The surface this nanobody covers on its target, an HTH hxlR-type domain-containing protein from Bacteroidota, spans parts of helices, strands and their connecting loops, with a mix of charged and nonpolar side chains. The structures and binding effects described here are all inferred by computation, and none has been measured.

Target sequence: MKNNTNADEQEFTNQDFSDIVENNCPMTNTLKVIGGKWKLLILHAIMSECPARFGELKKKMKDITQTTLTAQLRELERDGILSRKIYAETPPKVEYKLTPLGETLVPVINTIIAWGNTYCKSNL

Starting nanobody: QLQLVESGGGLVQAGGSLRLSCTASGSTPPTGWFRQGPGKEREFVAYINGIGGRTYYADSVKGRFTISRDNAKNTLYLQMNSLKSEDTAVYYCAADGESGERSLVWGKGTRVTVSS

Backbone model:
């Protein structure tokens, strides 16, 4: 009978412990999912014209490259915020939609927008 | 028309378990669970990705609830273990709407009551 398995020592390292501690901060976890230059803008665009196609998003966001937009959408899908749906039409229709988890961000994004509107009104 | 029917709700003692089911009448699989407690707004519980089966949970249910799907039966499940009084709610399943639709499609709900 093994008293102390090597699995316990192999499964937990100082680096893993540090990552766990950092991931417990709500703001840090939030920024990992929706942080950066593009993700909130993409989500806002999808909220306004949901479901959204890749080409429509690219047109709305002039300064984003196709490669960057693809990567951002992949990360949002990986994190469970968006789903990518393919419909058998001619030509095939690809849509991005908010998932059940992604819908929980709508009030958050609306609050951010409301603050931004207030800021703009007060400083013009 | 896509119709979702939840079942498996009931009265259970704290610490007990229940398994909820949601069956869809169309080809679109259900993918998520929400709940609405007394006097509260509807809140997210769990989501399962359609292709990869990756799962996502609200913090309040992590480690206690498990979402799963049977694609052959077009049925979504929620295994609820270690139930607490704050889990008392009407549980709704959700599916994506049809192409061009923005809103999730909801079932009529199944009631779960957890007694102390």
């Amino acid at each position: 009978m093994k008293n102390n398995t090597n699995a316990d020592e192999q499964e937990f390292t100082n680096q893993d412990f540090s990552d766990i501690v950092e991931n417990n901060c709500p703001m840090t976890n939030t920024l990992k999912v929706i942080g950066g230059k593009w993700k909130l803008l993409i989500l806002h665009a999808i909220m306004s014209e949901c479901p959204a196609r890749f080409g429509e998003l690219k047109k709305k966001m002039k300064d984003i490259t196709q490669t960057t937009l693809t990567a951002q959408l992949r990360e949002l899908e990986r994190d469970g915020i968006l789903s990518r749906k393919i419909y058998a039409e001619t030509p095939p229709k690809v849509e991005y939609k908010l998932t059940p988890l992604g819908e929980t961000l709508v009030p958050v994004i609306n609050t951010i927008i409301a603050w931004g509107n207030t800021y703009c009104k007060s400083n013009l | 028309q896509l119709q979702l029917v939840e079942s498996g709700g009931g009265l259970v003692q704290a610490g007990g378990s229940l398994r909820l089911s949601c069956t869809a009448s169309g080809s679109t699989p259900p993918t998520g669970w929400f709940r609405q407690g007394p006097g509260k707004e509807r809140e997210f519980v769990a989501y399962i990705n359609g292709i990869g089966g990756r799962t996502y949970y609200a913090d309040s249910v992590k480690g206690r609830f498990t979402i799963s799907r049977d694609n052959a039966k077009n049925t979504l499940y929620l295994q609820m273990n270690s139930l607490k009084s704050e889990d008392t709610a009407v549980y709704y399943c959700a599916a994506d709407g049809e192409s061009g639709e923005r809103s999730l499609v909801w079932g009529k709900g199944t009631r779960v009551t957890v007694s102390s």

Residues are numbered sequentially along each chain, not by an antibody scheme. Each round makes one or more swaps in the best design so far and is compared with it. The starting nanobody cannot be placed reliably on the target.

## Round 1

What does removing a negative charge with E101→S do? The variant ranks lower. Neither it nor the start has a dependable binding position, so contacts cannot explain why.

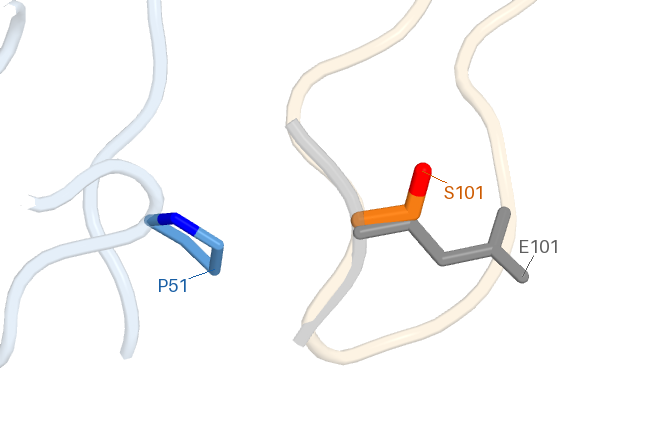
E101→S near target P51, with the old side chain gray, the new one orange and target residues blue. Each close-up shows one of several predicted models, with close polar atoms joined by dashes; the text follows the consensus of the predictions, so the two can differ.

## Round 2

How does R102→Y, trading a charge for an aromatic ring, fare? It is predicted to be damaging. The placement is still too uncertain to interpret, and the start is kept.

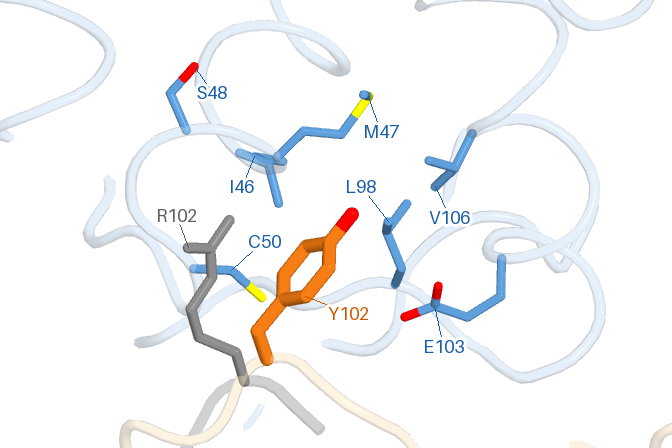
R102→Y with target M47, C50 and E103.

## Round 3

What comes of the pair T31→S/G50→E? Together they are expected to enhance affinity, and both are carried forward. The nanobody now has a definite position, in which its S31 grazes target P100 and its E50 forms a salt bridge with target K85. Glycine has no side chain to offer a lysine, so the charge pair is a plausible cause, although this round cannot separate the two swaps.

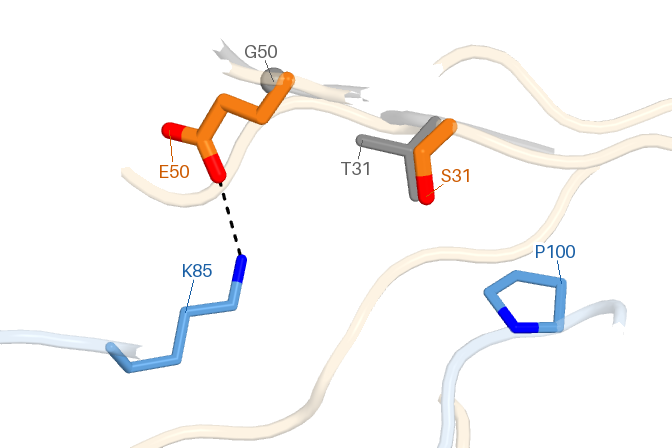
T31→S/G50→E with target K85 and P100.

## Round 4

How does a small polar residue compare, in E50→S? This design ranks lower, so E50 stays. The bridge to target K85 disappears, and serine finds no lasting partner. That suggests glutamate's charge, reach or both are useful here.

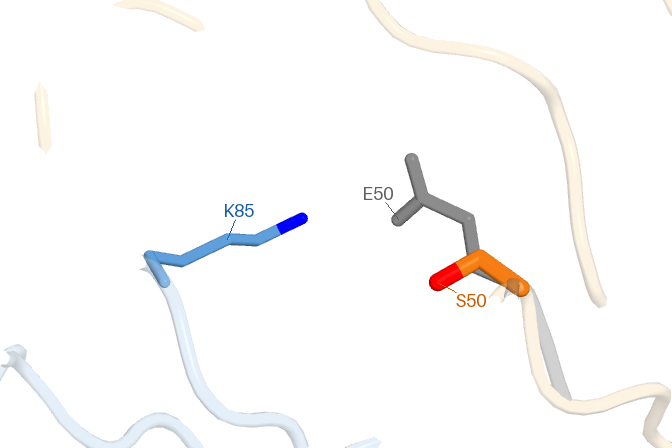
E50→S with target K85.

## Round 5

What is the effect of E50→G/E101→R? The pair is expected to reduce affinity and is dropped. Glycine loses the bridge to target K85, while binder position 101 trades a backbone hydrogen bond to target K97 for glancing contact with C50, P51 and K97. Binder R102 gains a salt bridge to target E103, but binder F44, D96 and E98 lose their links to target P100, K85 and K97, respectively. Either swap could be responsible.

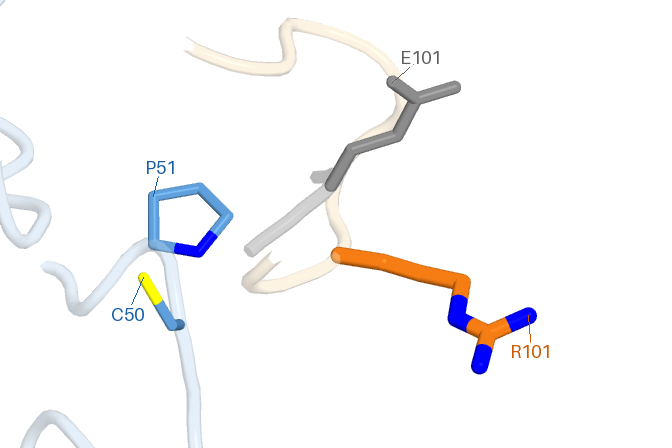
E101→R with target C50 and P51.

## Round 6

What happens when S99→R introduces a long, positive side chain? The swap is predicted to be advantageous and joins the best design so far. Serine rests against target Y87 and hydrogen bonds to K93 and E95. Arginine keeps the Y87 contact and forms salt bridges with target E89 and E95. Matching this acidic pair apparently outweighs losing binder F44's contact with target P100 and binder E98's backbone bond to target K97.

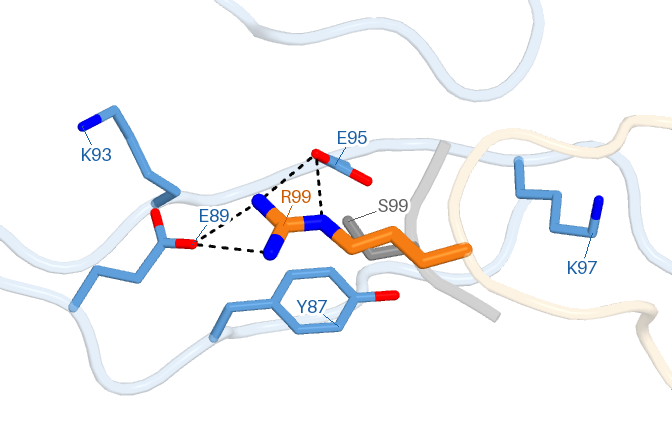
S99→R with target Y87, E89, K93 and E95.

## Round 7

With R99 in place, how does R102→Y do? It ranks lower, and arginine stays. Both side chains lie against target C50, and tyrosine also reaches P51, so the contacts do not explain the decline.

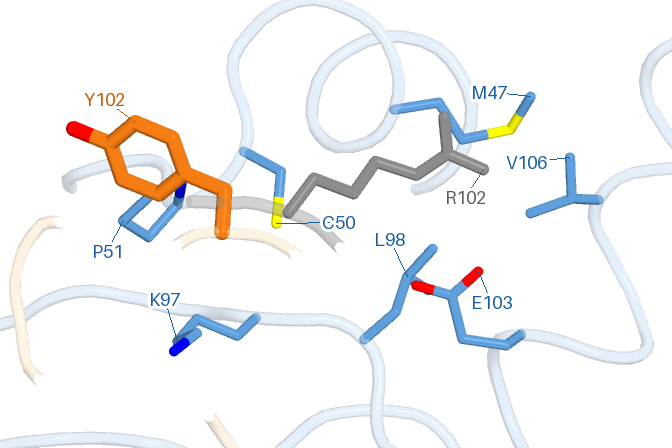
R102→Y with target M47, C50 and P51.

## Round 8

Does moving a side-chain branch with L104→I matter? It is predicted to be damaging, so leucine is retained. Both isomers touch target P100 and E103. Elsewhere, binder D96 gains a hydrogen bond to target S83, but binder R99 loses its bridge to target E95 and sits near the like-charged K93. The cost may therefore be indirect.

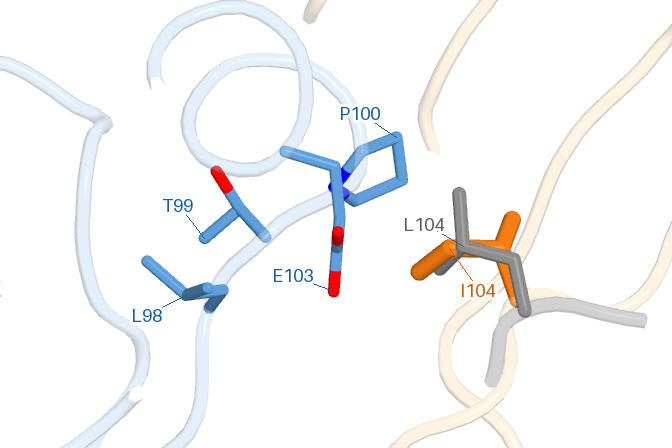
L104→I with target P100 and E103.

## Round 9

Where does I51→D, from nonpolar to acidic, leave the design? It ranks higher, and D51 is carried forward. Neither residue makes sustained contact with the target, though binder R54 now settles against target R78. Aspartate may influence the shape of the loop bearing R54, but no direct contact accounts for the gain.

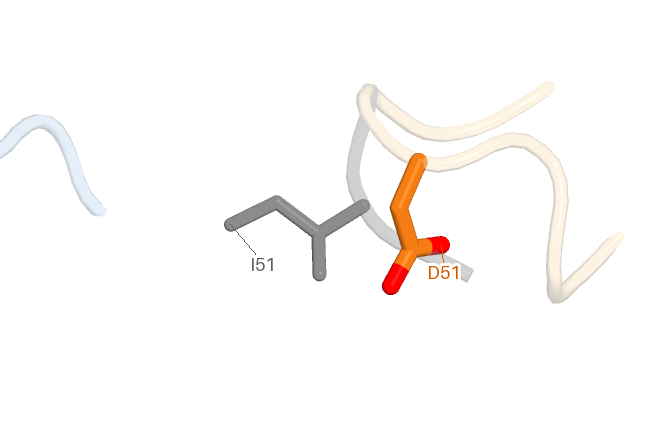
I51→D, with no target residue close enough to be drawn.

## Round 10

What follows from R54→Y? The variant ranks far lower and is set aside. Arginine lies along target R78 and hydrogen bonds to its backbone, despite their like charges. Tyrosine instead bonds to the backbone of target D79 and touches D79 and G80. Binder Y56 meanwhile loses its D79 contact and its bonds to the target backbone at R78 and G80, suggesting that the new ring intrudes on its neighbor's site.

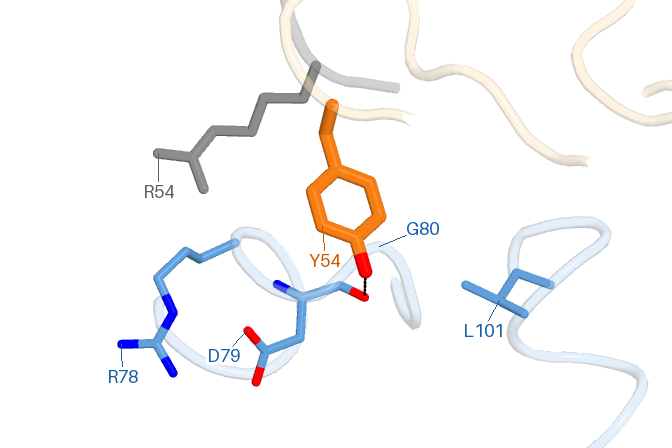
R54→Y with target R78, D79 and G80.

## Round 11

How is the bulky ring of E98→W received? It is expected to reduce affinity, so E98 remains. Glutamate only brushes target K97, whereas tryptophan spreads across P51, S83, K85, E95 and K97. However, binder D96 and R99 lose their bridges to target K85 and E89, and binder Y47 leaves target L101. The added bulk seems to displace interactions worth more than those it makes.

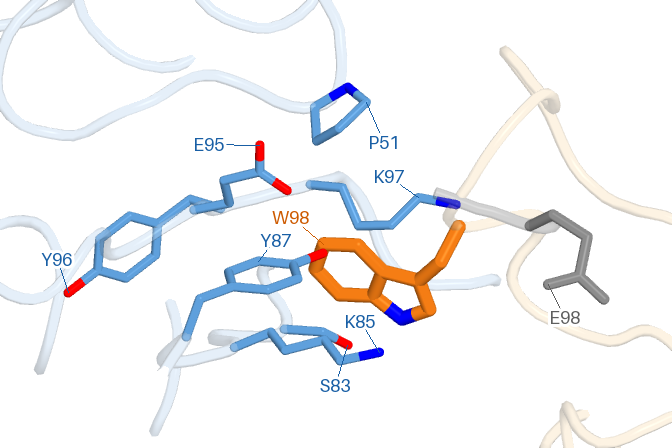
E98→W with target P51, S83, K85, E95 and K97.

## Round 12

What does Y56→K do? It is predicted to be severely damaging and is not kept. Tyrosine hydrogen bonds to the target backbone at R78 and G80 while nestling against R78, D79, G80 and L101. With lysine, the nanobody can no longer be placed reliably. A flexible, charged chain probably cannot replace a flat ring tipped with a hydroxyl.

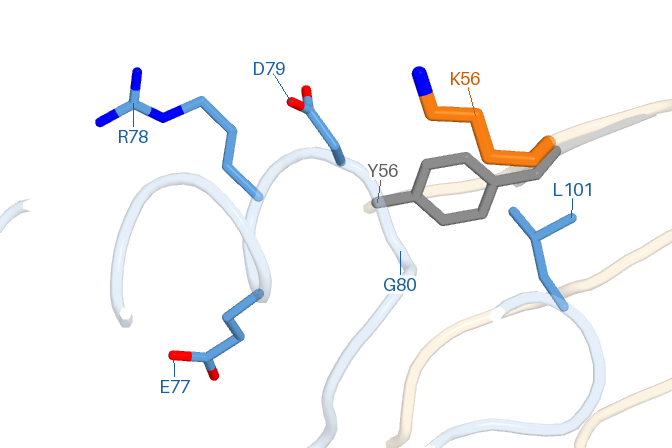
Y56→K with target R78, D79, G80 and L101.

## Round 13

Now that the binder carries D51, what does R102→Y bring? The design ranks lower, and R102 is retained. Here arginine hydrogen bonds to the backbone of target M47 and touches C50, while tyrosine keeps only the C50 contact. The lost bond may contribute, but it cannot explain tyrosine's earlier results, where no such bond is seen.

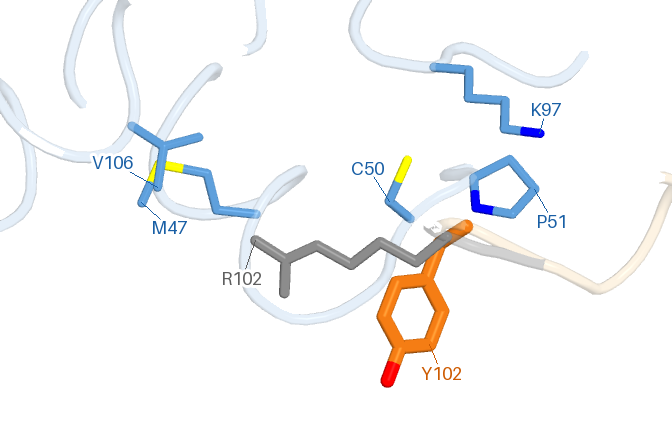
R102→Y with target M47, C50 and K97.

## Round 14

How does the neutral amide of R99→Q compare? Reduced affinity is expected, so arginine stays. Glutamine still leans on target Y87 and hydrogen bonds to E89, but the salt bridges to E89 and E95 are gone. Binder R54 also loses its bond to target R78, while binder D96 gains packing against target K85. A neutral hydrogen bond appears to be only a partial substitute for charge pairing.

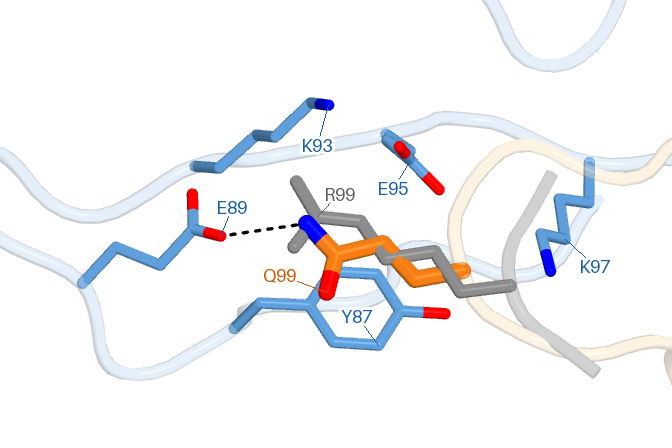
R99→Q with target Y87, E89 and E95.

## Round 15

What does reversing a charge with R54→E do? The variant ranks far lower and is discarded. An acid might seem a natural partner for target R78, yet glutamate makes no stable target contact. Arginine's packing and backbone bond probably matter more than the repulsion, and a carboxylate cannot donate a hydrogen bond to a backbone carbonyl.

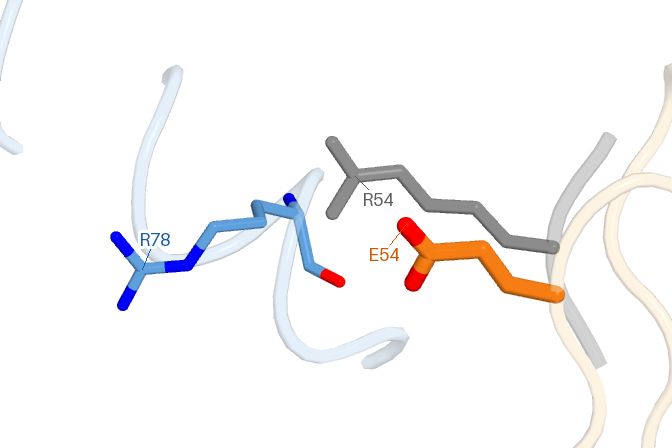
R54→E with target R78.

## Round 16

What results from the shorter side chains of Y47→N/E101→D? A large reduction in affinity is expected, and neither is kept. Binder Y47 covers target G80, T99, P100 and L101. Asparagine hydrogen bonds to T99 and the L101 backbone, but packs only against P100. Binder D101 lacks E101's backbone bond to target K97. Binder R54 also shifts from target R78 to a salt bridge with E77, and binder E50 pairs with target K97. These new polar links apparently fail to compensate, though neither swap can be blamed alone.

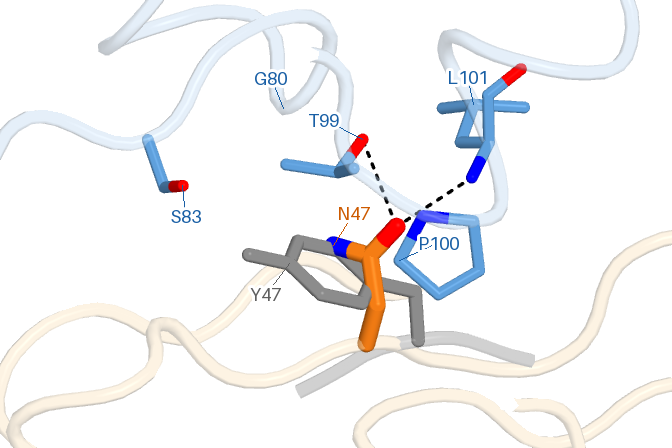
Y47→N with target G80, T99, P100 and L101.

## Round 17

How does Y56→K/R99→L fare? It ranks far lower, leaving the best design so far unchanged. No dependable placement remains, where Y56 had held the target backbone at R78 and G80 and R99 had paired with target E89 and E95. Y56→K alone has that effect, so leucine's share is unclear from this pair.

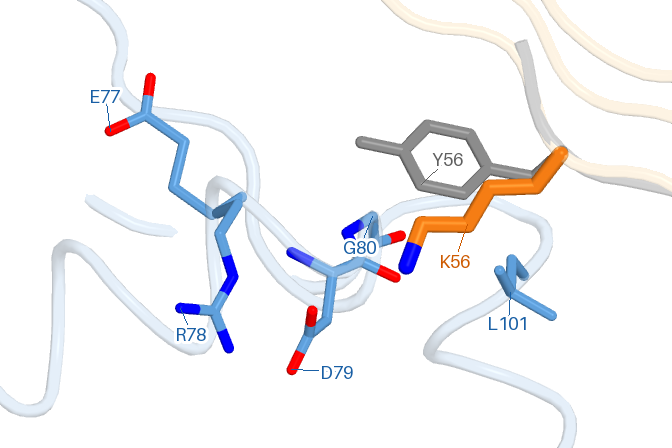
Y56→K, with the variant laid onto the earlier design's pose, beside target R78, D79, G80 and L101.

## Round 18

What does R99→L do by itself? It is predicted to be strongly damaging and is dropped. Leucine still touches target Y87 but offers nothing to E89 or E95. Binder D96 also loses its bridge to target K85, and binder E101 its backbone bond to target K97. Alongside the serine and glutamine results, this suggests that polar contacts help at this position and a positive charge helps more.

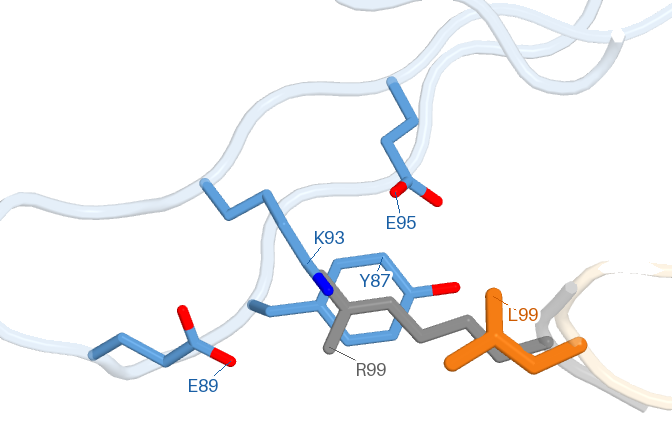
R99→L with target Y87, E89 and E95.

## What the predictions favor

The best design overall comes from round 9 and carries T31→S/G50→E/I51→D/S99→R. It ranks far higher than the start, and its interface is predicted with moderate confidence.

Its sequence: QLQLVESGGGLVQAGGSLRLSCTASGSTPPSGWFRQGPGKEREFVAYINEDGGRTYYADSVKGRFTISRDNAKNTLYLQMNSLKSEDTAVYYCAADGERGERSLVWGKGTRVTVSS

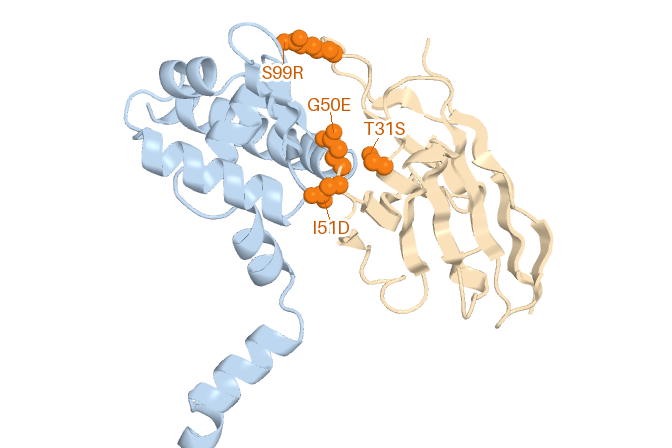
The whole final complex, with the target pale blue, the binder pale orange and side chains that differ from the start as orange spheres.

The predictions favor tyrosines at binder positions 47 and 56, covering the target around G80 and L101, with the clearest evidence for Y56. Binder F34, F44, A94 and L104 add nonpolar packing around target P100 and L101. Arginine is preferred at binder position 99, facing target E89 and E95, and at 54 and 102, where it bonds to the target backbone at R78 and M47. Binder D96 pairs with target K85, and binder E101 makes a backbone bond to target K97. Acids are also favored at binder positions 50 and 51, although neither is among the final model's main contacts.

The changes to avoid are lysine at binder position 56, uncharged residues at 99, tyrosine at 54 or 102, isoleucine at 104 and tryptophan at 98. Glutamate at 54 is also disfavored, however well its charge seems to match the neighboring target arginine.